Engineer: The target is a bacterial amidohydrolase: MPTPSHAPTVDTHVHAGLTKYEPVESLIDQMGHHGVDHAVLVQHMGMFDNDYLIDCARRHPGRFAIACLVNPEDPHATATLEAIVGTHPAVQGIRLYLADLFAGIPGAIALWDKANDLGLNITMAGTLAHLASGEMVATVRRFTKARLHVEHLSHPNPREDAPYPTYQRALALSAFDNTVLKVSGFYSFTTSPWSPYFDTLRFVDMALKAYGPERMMWGSDFPPVSGREGYGNAITFGRTHIPIADSHLRSALMGGTAMKYWKFDTTA

The starting nanobody, numbered sequentially like the target, is: QVQLVESGGALVQPGGSLRLSCAASGFTNILDVYRWYRQAPGKEREWVAGMVRIGGRTSYEDSVKGRFTISRDDARNTVYLQMNSLKPEDTAVYYCNVLSTGDYWGQGTQVTVSS

In silico complex, binder last:
Amino acid sequence: MPTPSHAPTVDTHVHAGLTKYEPVESLIDQMGHHGVDHAVLVQHMGMFDNDYLIDCARRHPGRFAIACLVNPEDPHATATLEAIVGTHPAVQGIRLYLADLFAGIPGAIALWDKANDLGLNITMAGTLAHLASGEMVATVRRFTKARLHVEHLSHPNPREDAPYPTYQRALALSAFDNTVLKVSGFYSFTTSPWSPYFDTLRFVDMALKAYGPERMMWGSDFPPVSGREGYGNAITFGRTHIPIADSHLRSALMGGTAMKYWKFDTTA
Amino acid sequence: QVQLVESGGALVQPGGSLRLSCAASGFTNILDVYRWYRQAPGKEREWVAGMVRIGGRTSYEDSVKGRFTISRDDARNTVYLQMNSLKPEDTAVYYCNVLSTGDYWGQGTQVTVSS
């Protein structure tokens, strides 16, 4: 039987590791079971050795792109970033921490500048407070060559009173062309004891209005998701419960948008 | 009710030392980024030092590097600025700033370095 022709499904936020999280084989098993074509391997906090993720991309051509991690305390941090990017074409991004930037850490500032000069995807680790700050607006205006990925639906606070003024400020980043939203991490802002996390739809509705599905990209946050709603429930939420009636726009959320930012070409 | 209270500002001679404190109260969440700013008469407020809570990384404006040290005491929920080898150009109102669920500022404490 021929392989079904359909829009690709991309998981834009996953981790793999040998000493933390799980080997990539566990992720591939989930991807196979749920029909996920590609994933973005995000290096986890504290792991500055990116060789395993690069090896994962080499062993599984066409499956992965990589957001690496570089130690901001490395006196050669920018040269290290350039070298890592040059190692394999799957390395197309870096994860950077907003706290380091806002604290004025010189190596972090240098990495933000270098990532911007290289036009990388920057996946931004931070909090709602970071995203809602005046510093965040200045950051988005400064780093216009990079593509800035806002993690986990901008981290809405379920305890904030409607009409969610802090969340509205974070979502205002959608007014800038260099931002895109990861739709992931629902377990971290749900108040429901079990899936589906329908309580989060009030934030999803606001995010949909601000960004639209063509600037939103689904992610599981595997493997942490396995201790919460599980991979299957996370992808089902994106595929069926997020309120997008247009099938082309839902395809954008589930993979089409991600394909604009990440290249899964096997020519490396 | 979230509050930041600076203390420790004083009049000192050039070459002297001061330790500024910033006591934080009313925060129910983890404080993440700590900063010190200063504002001299007729000048814009300028960044002096920063610290990230996790990992303890610090950064300093060039003119204070090697002379000033930012630190914290989590048990007292307090941020410090140790200022050594003070110069007349360090004269300013010093402000504590914390980024948490919002952007919080203290009232300021006056440091005057004069012979």

Analyst: Every structure and outcome here is computed by prediction, with nothing measured in an assay.

Engineer: What does S59Y do, in the binder's CDR2?

Analyst: Predicted affinity decreases sharply. S59 hydrogen-bonds to the backbone of target G104 and rests against that residue and I105. A tyrosine ring may be too large for such a close approach to the loop, though the variant has no reliable pose to confirm it.

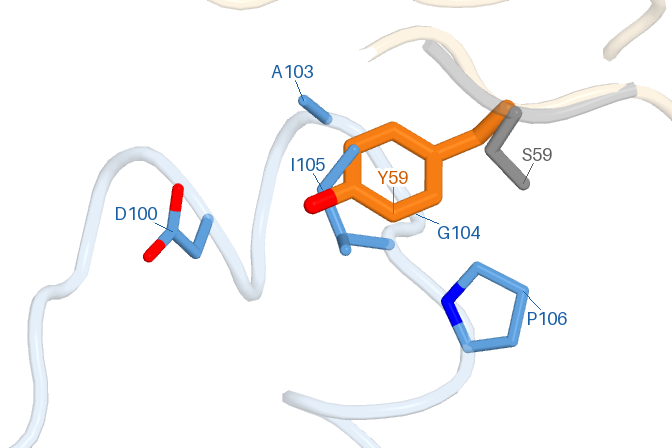
S59Y is overlaid on the earlier pose near target G104 and I105, with the old side chain gray, the new one orange and target residues blue. Only one of the repeated predictions is pictured each time, with dashes for its possible hydrogen bonds; the discussion ignores those that don't recur across predictions.

Engineer: What about S59G+S100R+D103S?

Analyst: It is predicted to bind worse. Glycine removes the hydroxyl beside target G104. In CDR3, S100 only grazes target A129, while D103 sits near the like charge of target E135. Removing that charge could help, but the variant's placement is uncertain and the three effects cannot be separated.

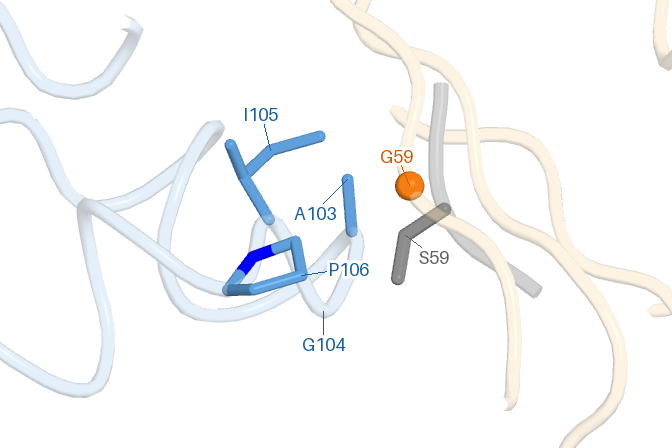
S59G is shown with target A103, G104, I105 and P106.

Engineer: How does D32W fare, in CDR1?

Analyst: There is a large decrease in predicted affinity. D32 makes only slight contact with target H130, so the old contacts don't explain the loss, and the new ones cannot be read with confidence. Tryptophan might crowd the interface or reshape the loop.

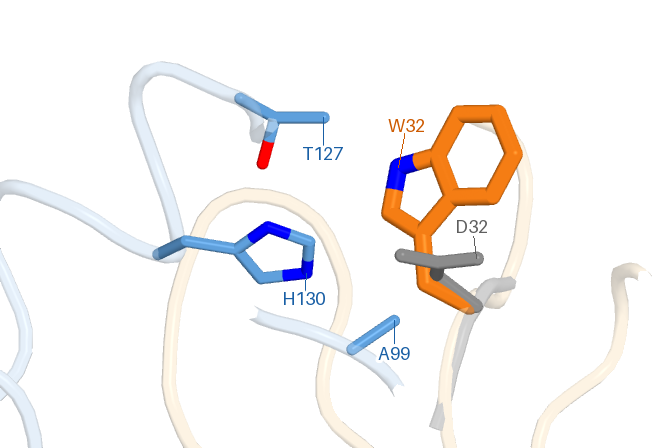
D32W is overlaid on the earlier pose near target A99, T127 and H130.

Engineer: And R35Y+R57Y+T101V?

Analyst: That variant is predicted to bind far worse, with no dependable pose. Binder R35 forms a salt bridge with target E135 and a hydrogen bond to the target's F102 backbone. Binder R57 pairs with target D100 and lies against P72, E73 and I105. Tyrosines cannot keep either salt bridge, a plausible cause, although T101, which brushes target A129 and T166, changes too.

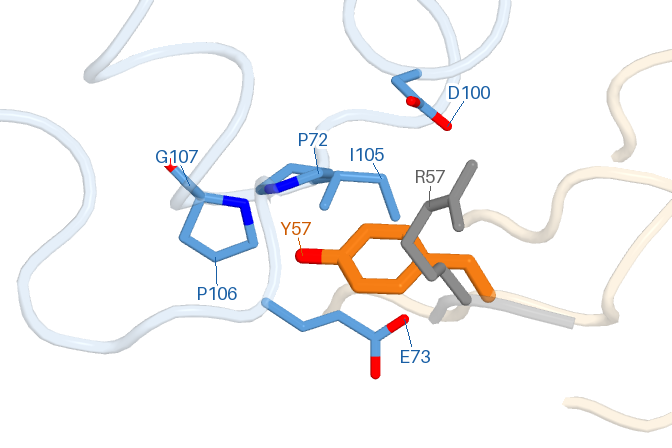
R57Y is overlaid on the earlier pose near target P72, E73, D100 and I105.

Engineer: What happens with G50I+S59L+T101M?

Analyst: Predicted affinity falls steeply. G50, in CDR2, just reaches target A103, and isoleucine may not fit there. Leucine lacks the hydroxyl that S59 offers target G104, and methionine lengthens a side chain with only marginal contacts. Without a trustworthy pose, I cannot single out one edit.

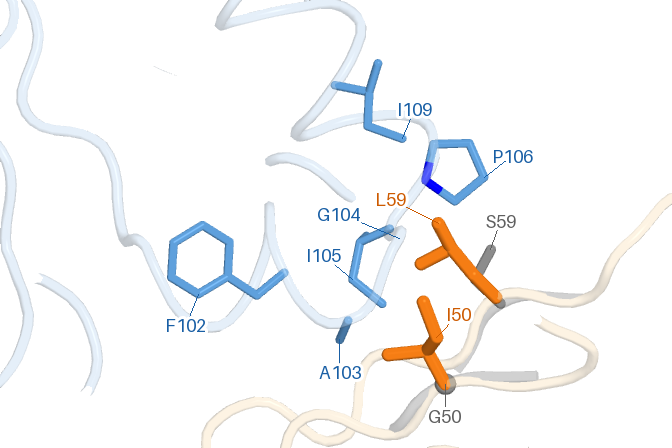
S59L and G50I are overlaid on the earlier pose near target A103, G104 and I105.

Engineer: What comes of D32S+R35W+L99H?

Analyst: The model expects much weaker binding and cannot place the binder confidently. Tryptophan gives up R35's charge pairing with target E135. Histidine puts a polar ring where CDR3's L99 nestles against target F102 and H130. Either could hurt, and the contribution of D32S is unknown.

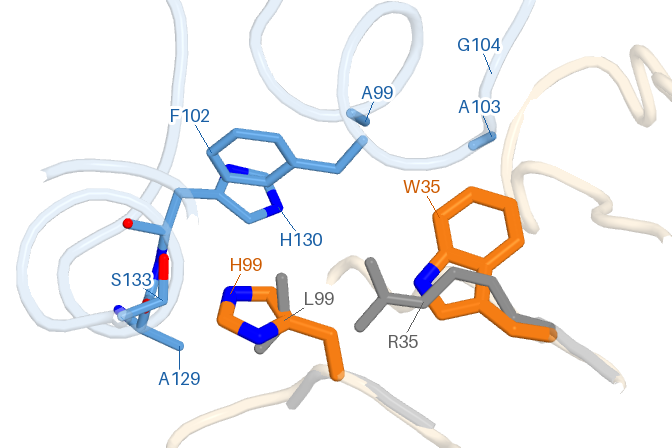
L99H and R35W are overlaid on the earlier pose near target F102 and H130.

Engineer: How about V33I+R35H+S100D?

Analyst: Predicted affinity decreases greatly, and the pose is unresolved. V33, in CDR1, fits against A99, F102 and A103 on a target helix, where an extra carbon may be too much. Histidine is shorter than R35 and mostly neutral, so it probably cannot hold target E135. S100D also adds a charge near target A129. Any of them may contribute.

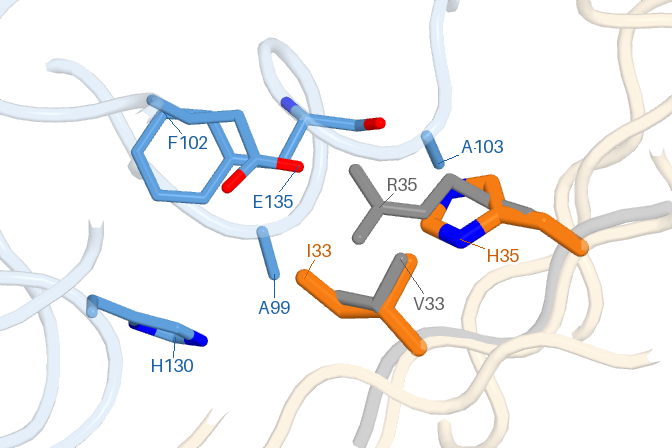
V33I and R35H are overlaid on the earlier pose near target A99, F102, A103 and E135.

Engineer: What does S100V do alone?

Analyst: It is predicted to bind worse. Serine's faint contact with target A129 doesn't account for that, and valine's placement is uncertain. Perhaps CDR3 needs a small, uncharged polar residue here to keep its shape.

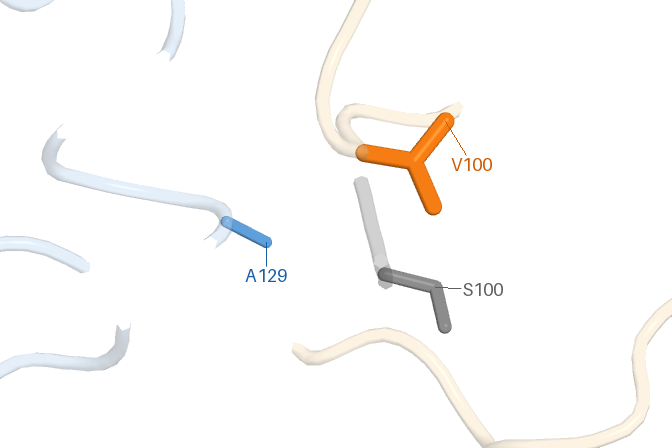
S100V is shown with target A129.

Engineer: And G50Y alone?

Analyst: Predicted affinity drops a long way, leaving no credible pose. Glycine has no side chain yet already reaches target A103. I infer that there is little room against this helix, which would also fit the earlier variant containing G50I.

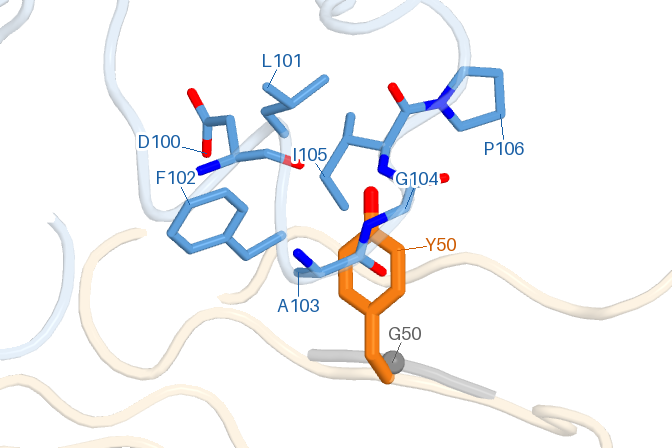
G50Y is overlaid on the earlier pose near target F102, A103 and G104.

Engineer: What is the effect of D103N?

Analyst: Predicted affinity increases, so this becomes the running best. Asparagine is about the size of aspartate but lacks the negative charge near target E135. It makes no lasting contact itself, which suggests relief of repulsion. Elsewhere, binder I30 gains contact with target M45, and binder L31 with target Y97 and G126. D103S also removed the charge, but its companion edits may have masked any benefit.

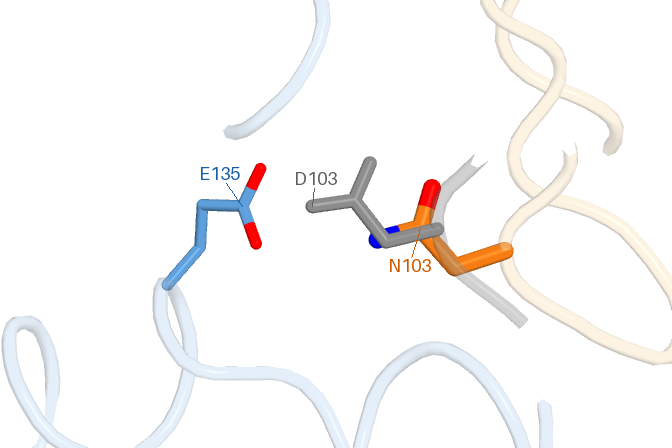
D103N is shown with target E135.

Engineer: On that design, what does I30M+I54L do?

Analyst: The pair is predicted to bind better and is carried forward. Both isoleucines lie against M45 in a target loop. Afterwards, CDR2's L54 keeps that hydrophobic contact, CDR1's M30 has no consistent partner, and binder L31 gains target A99. The loops may settle more favorably, but the contacts don't reveal which edit helps.

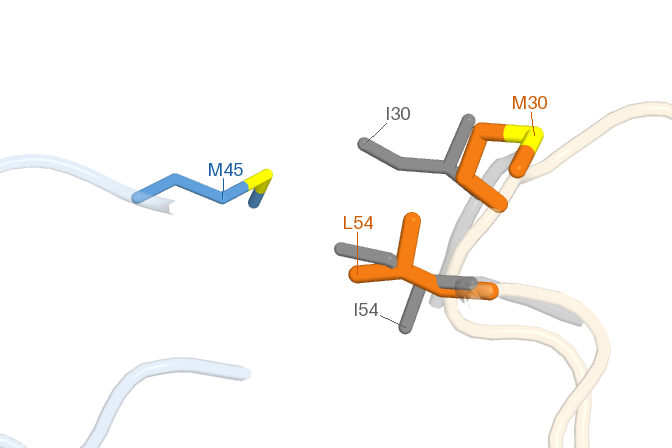
I54L and I30M are shown with target M45.

Engineer: What about adding R35N?

Analyst: Predicted affinity decreases heavily against the running best, and the pose becomes unreliable. This step isolates R35. Asparagine can form hydrogen bonds, but it is short and neutral, so it is unlikely to link target E135 and the F102 backbone as arginine does. That fits the losses in variants with tyrosine, tryptophan or histidine here.

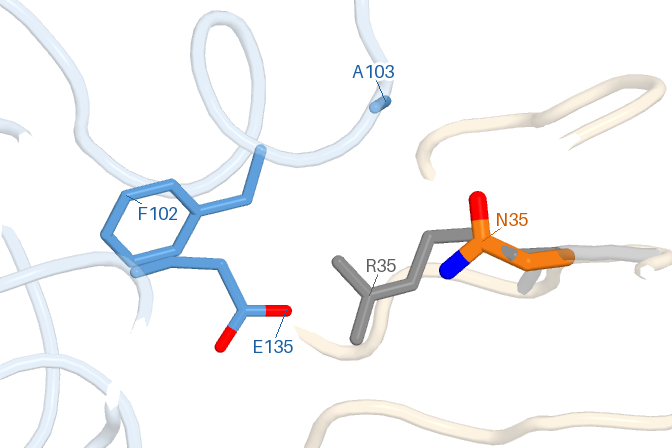
R35N is overlaid on the earlier pose near target F102, A103 and E135.

Engineer: How does N29S+L31F+V52T compare with the running best?

Analyst: It is predicted to bind better, and all three edits stay. Position 29 skims target T127 before and after. F31 retains leucine's contacts with target Y97 and T127 and its backbone hydrogen bond to target H130, while losing target A99 and G126. Its ring may suit the aromatic Y97. Where V52 touches only target A99, the similarly shaped but more polar T52 also reaches D100 and I105. Binder R57 gains packing against target D100 too. No edit can claim the gain alone.

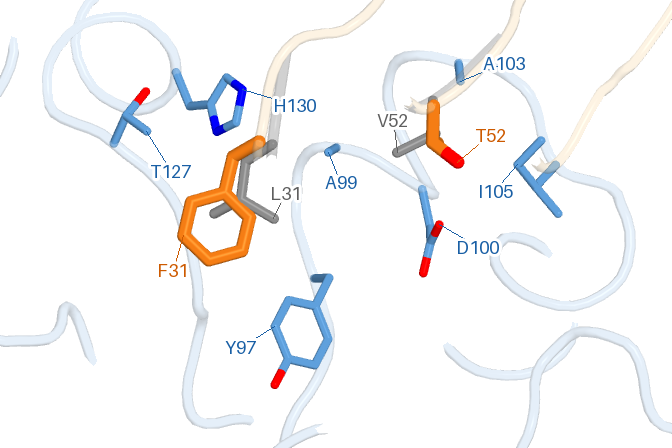
L31F and V52T are shown with target Y97, A99, D100, I105, T127 and H130.

Engineer: And V33F+S59Y on top of that?

Analyst: Binding is predicted to be far worse, with no convincing pose. Phenylalanine may overfill V33's place against target A99, F102 and A103. However, S59Y removes the serine bonded to target G104 and causes a large loss alone in the starting design, so V33F's share is unclear.

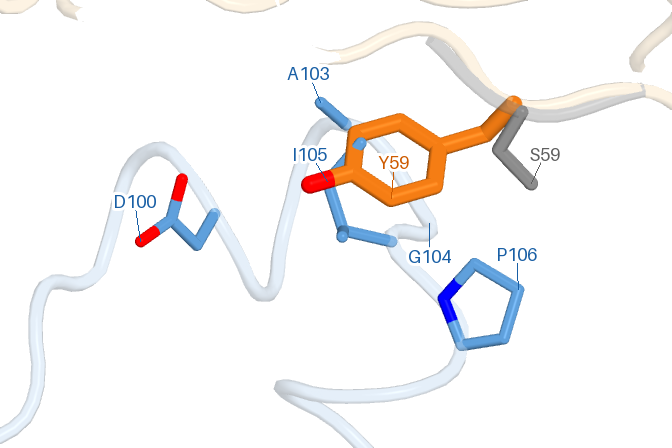
S59Y is overlaid on the earlier pose near target A103, G104 and I105.

Engineer: Which design is best overall?

Analyst: The one carrying N29S+I30M+L31F+V52T+I54L+D103N. It is predicted to bind far better than the start, with a confidently modelled interface: QVQLVESGGALVQPGGSLRLSCAASGFTSMFDVYRWYRQAPGKEREWVAGMTRLGGRTSYEDSVKGRFTISRDDARNTVYLQMNSLKPEDTAVYYCNVLSTGNYWGQGTQVTVSS

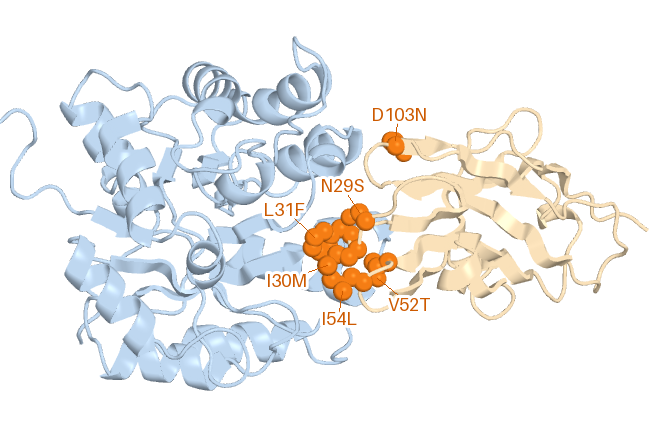
The whole final complex shows the target in pale blue, the binder in pale orange and the changed side chains as orange spheres.

Engineer: What does this target want from a binder?

Analyst: The predictions favor arginines facing its acidic residues: binder R35 for target E135, and binder R57 for target D100 and, in the final model, E73. Nearby binder position 103 does better as neutral asparagine than as aspartate.

Around the target's A99 to I105 stretch, they favor compact side chains: binder V33, G50 and T52, with S59 bonding to the target's G104 backbone. Hydrophobic residues complete the interface, with binder L99 on target F102, A129 and H130, binder F31 on target Y97 and T127, and binder L54 and, in the final model, M30 on target M45. Several of these preferences rest only on combined edits.

The predictions argue against replacing binder R35, putting large rings at binder positions 32, 50 or 59, or swapping S100 for valine. Even a position that hardly contacts the target may have little tolerance for extra bulk.